# Designing a nanobody against the ATP synthase epsilon chain

The target is the ATP synthase epsilon chain from Orientia: MKPINSTTLIVKILALEKIIYNNNTVDMLVLPGLEGVLAVLPQHLPMLVVLKFGIVEVHYNDRNIDRFTISGGIVKVDSQVVDIISMFAMNCTHIDGLKIKAKIEEINAVTSSKQSTLLQEEHKFLIANLELLS

The starting nanobody, numbered sequentially along its chain, is: QVQLQESGGGLVQAGGSLRLSCAAAGRTDSLKQMGWFRQAPGKEREFVGTMFLSGGLTYYADSVKGRFIISRDNAKNTVYLQMNSLKPEDTAVYYCAAAPSNFVTESAYNYWGQGTQVTVSS

Here is the predicted structure of the unmutated complex.
């Protein structure tokens, strides 16, 4: 029996330990690596890469592209399986600038001494997303 | 050692098309991608697009998506840049570049052509 070859990646995006995206038909993944933009294709050698804030592009089923912003994190690649682990992630096709501004105002209304570290990091992520929209 | 040679540059009117070619010679077996950068007068060199050689998948800068198409011949030693719907702001020297990795950061490209001039008149 010869080894089974795959022409696709199995990609999961996990934000705060929840799976927010799962796609097993991925042709190529483009990532905001700390050392630069990186593409992952099927049959890649195992690797672990540190990610910065930026856009993840998921290219699948010919010419379809899903885009996400992530707050940074890591990607684990093992053969065709790819796990993207971040604190925050947001689908770019569903970014609504008014909703983002409203969430920022909610955080601003909390006294700074009572803002959790997680809330402060979410605030930074939301501001960064508004900058991408402008 | 890899040698890259661009061709196909020239003068074209806005809305027109050009096709650039890049032939690779030498030890090409270690290459993971071949792609294109451009440099307009007085500006930094910028990424245009690339082809990942193992599967022929392409990746483009946002400014050229939908207008530029990278392809290759069956021998896989030549890549092309089909530039459509050209605009005056596409005027630049276009460089072919090749890399032994899948990083698309300019510093990851070890081999560069001499460049070919593309001028888009209004």
């Amino acid at each position: 029996m010869k080894p089974i070859n795959s022409t696709t990646l199995i990609v999961k995006i996990l934000a705060l330990e929840k799976i927010i995206y799962n796609n097993n038909t991925v042709d190529m993944l483009v990532l905001p690596g700390l050392e630069g933009v990186l593409a992952v294709l099927p049959q890649h050698l195992p690797m672990l890469v540190v990610l910065k804030f930026g856009i993840v592009e998921v290219h699948y089923n010919d010419r379809n592209i899903d885009r996400f912003t992530i707050s940074g994190g890591i990607v684990k690649v093992d053969s065709q399986v790819v796990d993207i682990i971040s604190m925050f992630a947001m689908n770019c096709t569903h970014i609504d600038g008014l909703k983002i501004k409203a969430k920022i105002e909610e955080i601003n209304a909390v006294t700074s001494s009572k803002q959790s570290t997680l809330l402060q990091e979410e605030h930074k992520f939301l501001i960064a997303n508004l900058e991408l929209l402008s | 050692q890899v040698q890259l040679q661009e061709s196909g540059g020239g003068l074209v009117q806005a809305g027109g098309s050009l096709r650039l070619s890049c032939a690779a010679a030498g030890r090409t077996d270690s290459l993971k991608q071949m792609g294109w950068f451009r440099q307009a007068p007085g500006k930094e060199r910028e990424f245009v697009g690339t082809m990942f050689l193992s599967g022929g998948l392409t990746y483009y800068a946002d400014s050229v998506k939908g207008r530029f198409i990278i392809s290759r011949d069956n021998a896989k030693n030549t890549v092309y840049l089909q530039m459509n719907s050209l605009k005056p702001e596409d005027t630049a020297v276009y460089y072919c570049a090749a890399a032994p990795s899948n990083f698309v950061t300019e510093s990851a490209y070890n081999y560069w052509g001499q460049g070919t001039q593309v001028t888009v008149s209004s």

Every structure and every verdict on binding here comes from computation, and none has been measured.

## CDR2 and the target around Met28 and Val30

What happens when Y59F removes the hydroxyl from a tyrosine in the nanobody's CDR2? The candidate is a poorer predicted binder than the starting design. Tyr59 packs against Val30, in a strand of the target, and phenylalanine does the same. The hydroxyl may matter to the aromatic ring's fit, but the shared contact does not explain the loss.

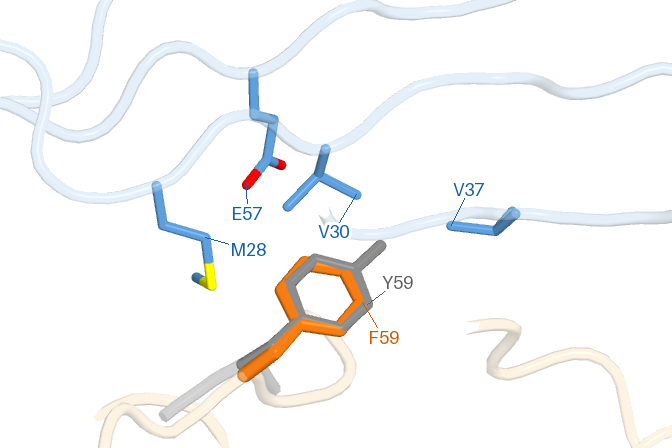
Y59F near target Met28, Val30, Val37 and Glu57, with the old side chain gray, the new one orange and the target's residues blue. Dashes in these pictures mark polar contacts in a single prediction; the text counts only contacts that most of the models share.

Suppose Y59S keeps a hydroxyl and drops the ring instead? The modelled interface deteriorates sharply. Where tyrosine rests on target Val30, serine cannot be placed with confidence. A side chain this short and polar probably leaves the valine's greasy surface uncovered.

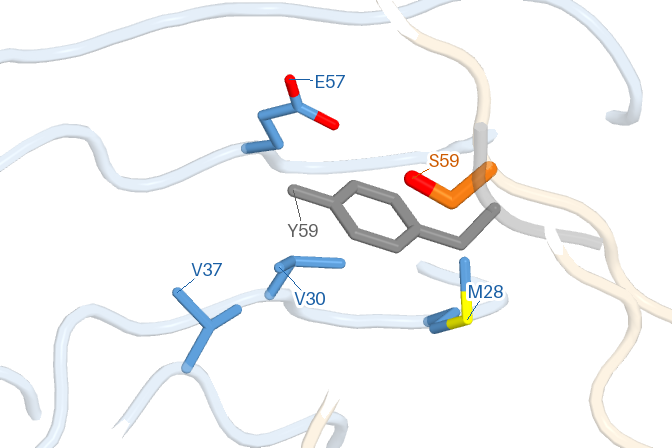
Y59S with target Met28, Val30, Val37 and Glu57.

How does F52M + N102Q fare, with one replacement in CDR2 and one in CDR3? It is predicted to destabilize the complex. In the working design, still the starting sequence, Phe52 lies against target Met28, Ala39 and Leu41, while Asn102 touches Ala39 and shares a backbone hydrogen bond with it. Neither new residue has a reliable position. Trading a rigid ring for a flexible chain could loosen the hydrophobic packing, but the blame cannot be divided between the two replacements.

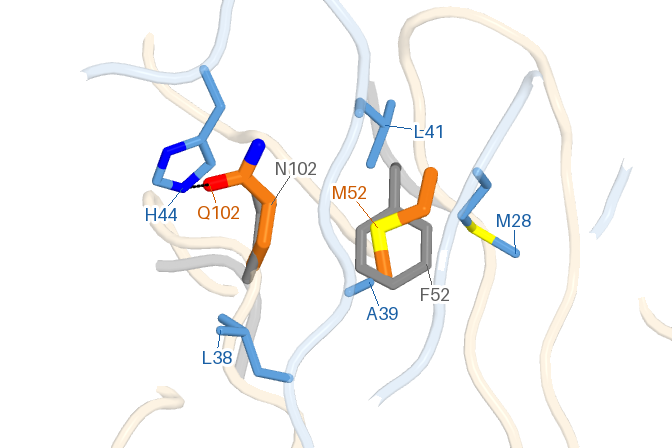
F52M + N102Q with target Met28, Leu38, Ala39, Leu41 and His44.

What does Y59L, a branched hydrocarbon in place of the ring, do? Predicted binding is about the same, and Tyr59 stays. Leucine keeps the contact with target Val30 and also reaches Met28. Neither a ring nor a hydroxyl seems essential, then. Since phenylalanine fares worse, the shape of the side chain probably counts along with its hydrophobicity.

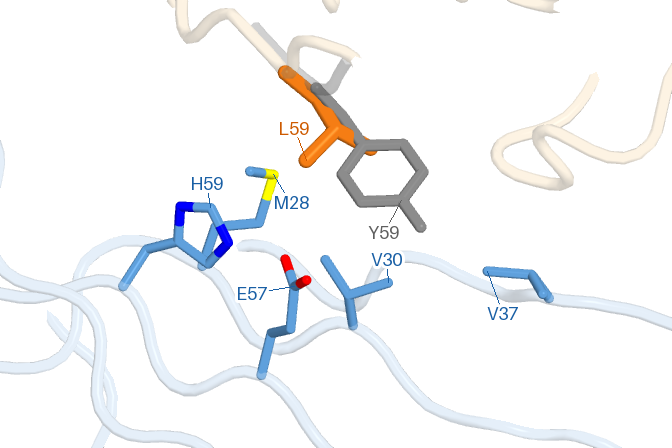
Y59L with target Met28, Val30, Val37, Glu57 and His59.

And if methionine takes that position while CDR3 also changes, in Y59M + F103T? The result is a large predicted loss. Tyr59 had covered target Val30 and Phe103 had leaned on target Leu38, but the prediction is unsure where either new side chain goes. Removing two rings may strip away too much packing, although either replacement could account for most of the damage.

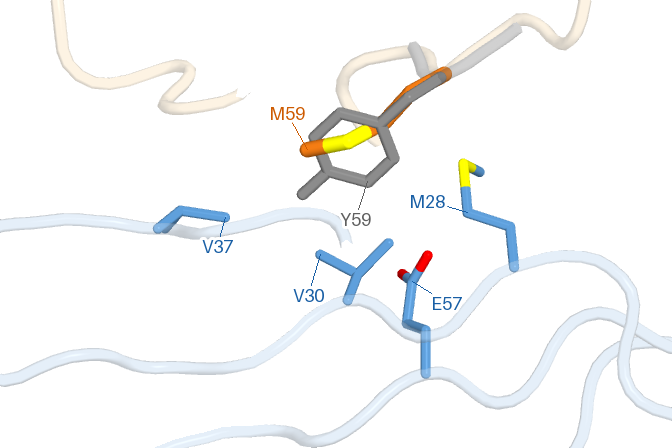
Y59M with target Met28, Val30, Val37 and Glu57.

## CDR2 and the target around Leu41 and Asp27

What comes of adding a side chain to the CDR2 loop with G55Q? The modelled interaction gets stronger. Gly55 has no steady contact with the target, whereas glutamine reaches Leu41 in a target loop. Its methylene groups can lie against the leucine while the amide remains free for polar partners, which plausibly extends the interface at little cost. Gln55 enters the working design.

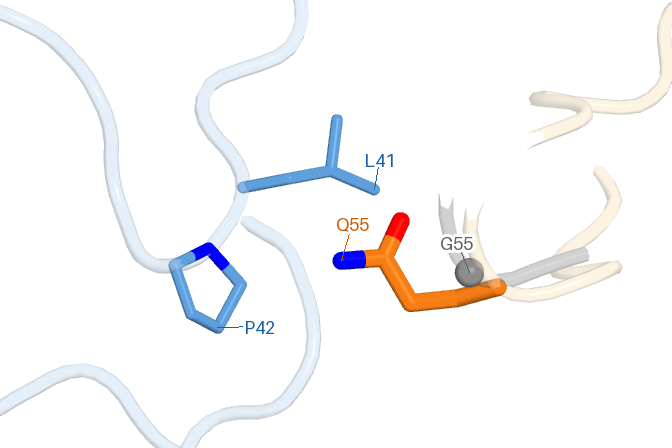
G55Q with target Leu41 and Pro42.

How does an aromatic ring compare at the same spot, in Q55Y? This candidate is a poorer predicted binder than the working design. Tyrosine retains the contact with target Leu41 and adds Thr7 and Pro42, and the nanobody's Tyr59 now touches target Val37 as well. The extra contacts do not explain the outcome. Perhaps a slim, flexible side chain suits this loop better than a stiff ring. Gln55 is kept.

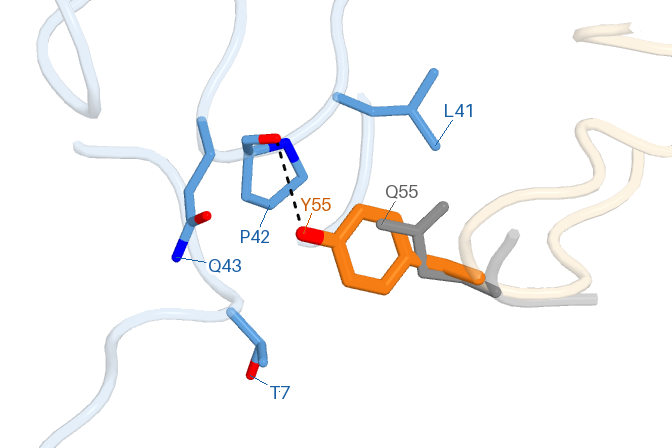
Q55Y with target Thr7, Leu41, Pro42 and Gln43.

What if glutamine goes in at position 59, as Y59Q? It is predicted to destabilize the complex severely. Tyrosine's packing on target Val30 gives way to a residue with no dependable placement. Both serine and glutamine now look poorly suited here, which suggests that this patch needs a substantial nonpolar surface against it.

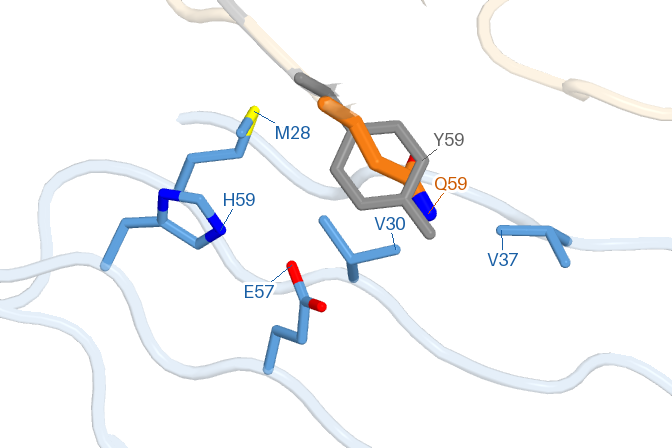
Y59Q with target Met28, Val30, Val37, Glu57 and His59.

What follows when L57R puts a positive charge into CDR2? The modelled interface improves. Leu57 packs against target Asp27 and Met28, but has nothing to offer the aspartate's charge. Arginine forms a salt bridge with Asp27 and packs on Met28 and Leu41, so its charged tip and hydrocarbon stem each find a suitable partner, a likely source of the gain.

The nanobody's Tyr59 also picks up target Met28. In the framework, Lys65 loses its salt bridge with target Glu57, while Asp62 is relieved of sitting close to that same negative charge. Arg57 is carried forward alongside Gln55.

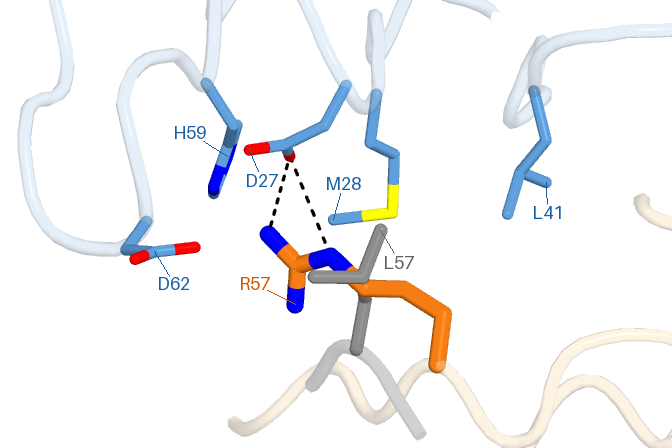
L57R with target Asp27, Met28, Leu41, His59 and Asp62.

## CDR3 and the target strand from Gly36 to Ala39

What do two conservative replacements in CDR3, F103Y + V104L, amount to? Together they give a predicted gain. In the working design Phe103 packs on target Glu35, Gly36 and Leu38, and tyrosine does likewise. Leu104 preserves Val104's backbone hydrogen bond and packing with target Val37.

Because the partners are unchanged, the explanation is uncertain. A hydroxyl may be comfortable near the glutamate, or the longer leucine may fill space better. Neither replacement is tested alone, so they share the credit and both join the working design.

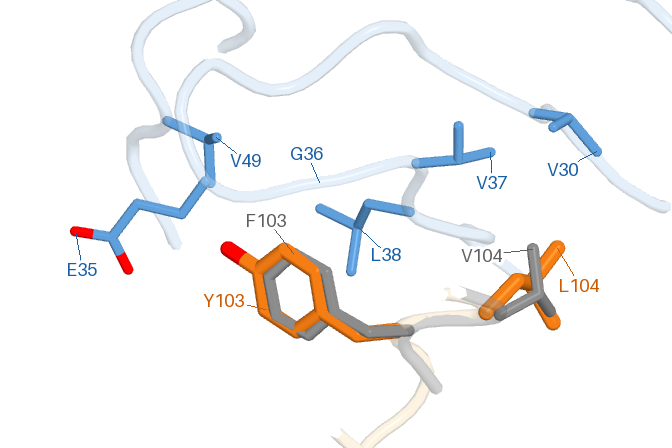
F103Y + V104L with target Val30, Glu35, Gly36, Val37, Leu38 and Val49.

## Loop positions in and around the interface

What is the effect of removing a negative charge from CDR1 with D29S? The modelled interaction is essentially unchanged. Neither aspartate nor serine at this nanobody position has a lasting contact with the target, so there is probably little to gain or lose. Asp29 remains.

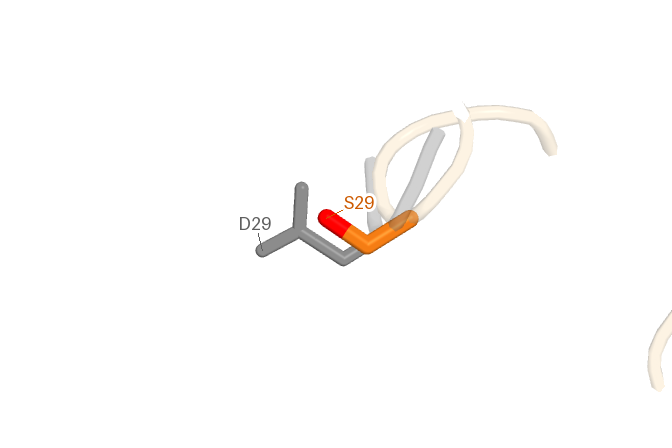
D29S, with no target residue near enough to be drawn.

How does CDR3 respond to P100N + N102F? Predicted binding holds level, and the pair is not adopted. Position 100 makes no steady target contact as either proline or asparagine. Phe102 keeps the backbone hydrogen bond to target Ala39, but its packing moves from that alanine to Leu41 and His44. From this candidate alone, two neutral replacements cannot be told apart from two that cancel.

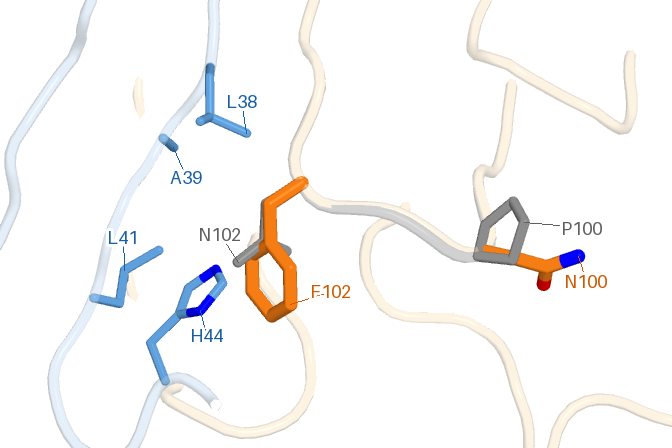
P100N + N102F with target Leu38, Ala39, Leu41 and His44.

What does N102F do by itself? The candidate is neither a better nor a poorer predicted binder. Again the ring trades asparagine's packing on target Ala39 for Leu41 and His44, and the backbone hydrogen bond survives. That bond uses main-chain atoms, which may be why such different side chains can serve. The working design keeps Asn102.

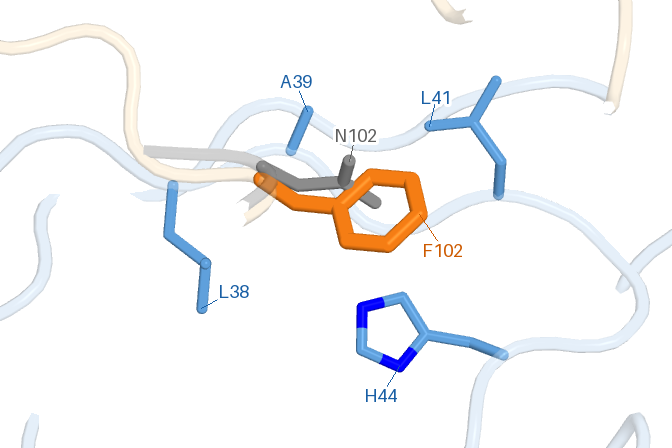
N102F with target Leu38, Ala39, Leu41 and His44.

Where does N102M + L104I lead? The modelled interface comes out about as good as before. Met102 holds the backbone hydrogen bond to target Ala39 but no longer packs on it, and Ile104 reproduces leucine's hydrogen bond and packing with target Val37. The nanobody's Gln55 loses a hydrogen bond that it makes to the backbone of target Pro42 in the working design. These differences seem to be small or to offset one another, and neither replacement is retained.

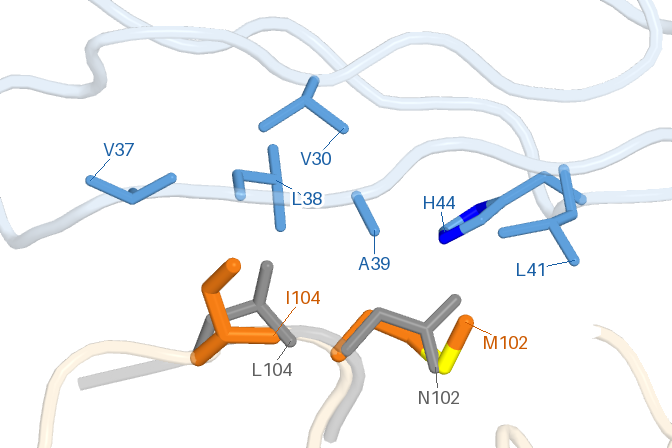
N102M + L104I with target Val30, Val37, Leu38, Ala39, Leu41 and His44.

What about another arginine in CDR2, through S54R? There is no clear predicted gain or loss. Ser54 has no consistent target partner, and arginine reaches out to form a hydrogen bond with target Gln43. Such a bond may do little more than replace those both side chains could make with water. Unlike Arg57, this arginine finds no opposite charge. Ser54 stays.

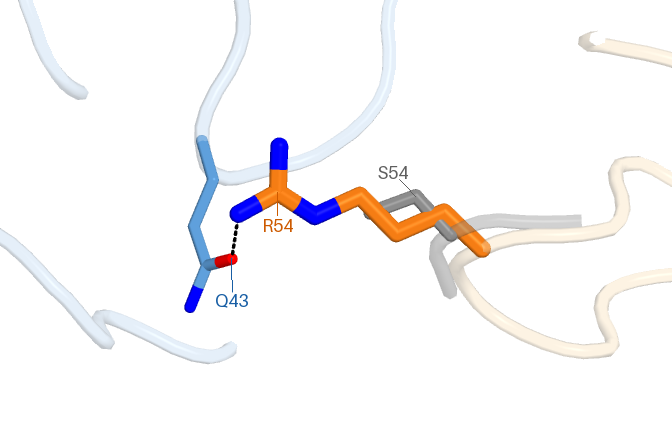
S54R with target Gln43.

How does P100N behave without a companion? It is predicted to leave the stability of the complex much as it is. Neither residue steadily touches the target, and CDR3 apparently tolerates losing proline's rigidity. Taken with N102F, this suggests that the earlier pair combined two neutral changes. Pro100 is left in place.

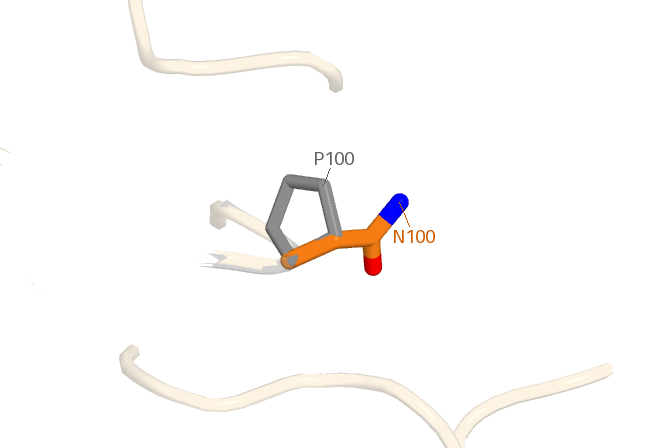
P100N, with no target residue close enough to appear.

What happens with a branched hydrophobic residue in CDR3, as in N102I? The modelled interaction is about as strong as the working design's. Isoleucine keeps both the backbone hydrogen bond and the packing with target Ala39, and adds contacts with Leu38, His44 and Met47. Touching more residues brings no evident benefit, consistent with a position that contributes mainly through its backbone. Asn102 is retained.

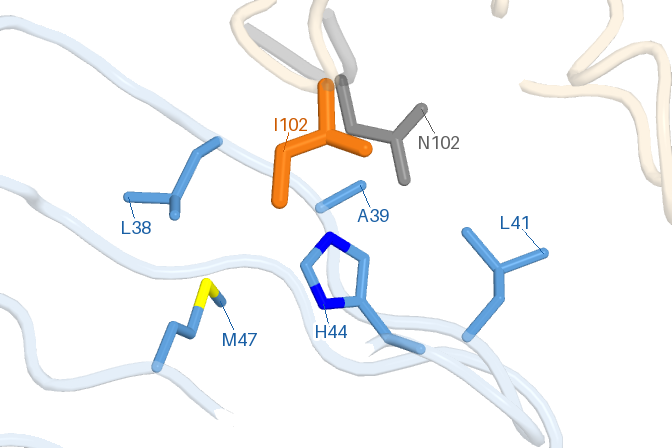
N102I with target Leu38, Ala39, Leu41, His44 and Met47.

## The whole interface

The best design carries G55Q + L57R + F103Y + V104L. It is a far better predicted binder than the starting nanobody, and its interface is modelled with confidence.

Its sequence is: QVQLQESGGGLVQAGGSLRLSCAAAGRTDSLKQMGWFRQAPGKEREFVGTMFLSQGRTYYADSVKGRFIISRDNAKNTVYLQMNSLKPEDTAVYYCAAAPSNYLTESAYNYWGQGTQVTVSS

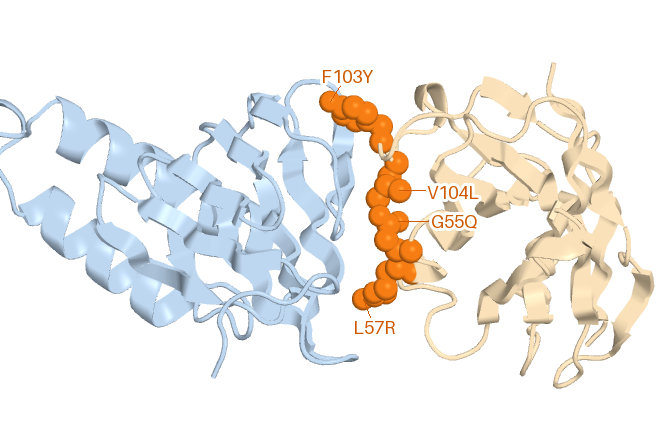
The whole final complex, with the target pale blue, the nanobody pale orange and the side chains that differ from the start as orange spheres.

The predictions favor a CDR2 that covers the target's hydrophobic Met28, Val30, Ala39 and Leu41 while meeting the polar groups around them. Phe52 lies on that patch, though it is never varied alone. Position 55 does best with glutamine, which packs on Leu41 and hydrogen-bonds to the Pro42 backbone. Position 57 favors arginine, which pairs with target Asp27 and, in the final complex, hydrogen-bonds to target His59. At nanobody position 59, tyrosine covers Met28 and Val30 and ends up hydrogen-bonded to target Glu57. Leucine is a comparable choice there in the starting background.

In CDR3, the predictions favor preserving the backbone hydrogen bonds from positions 102 and 104 to target Ala39 and Val37, with Thr105 resting on Gly36. An aromatic Tyr103 over Glu35, Gly36 and Leu38, together with an aliphatic Leu104 on Val37, is the preferred pair. Position 102 accepts asparagine, phenylalanine or isoleucine about equally, and the changes tried at 29, 54 and 100 make little predicted difference.

The models argue most strongly against serine or glutamine at position 59 and against Y59M + F103T. They also disfavor phenylalanine at 59, tyrosine at 55 and F52M + N102Q. On this target, they favor side chains that match the local shape and charge over those that simply touch more residues.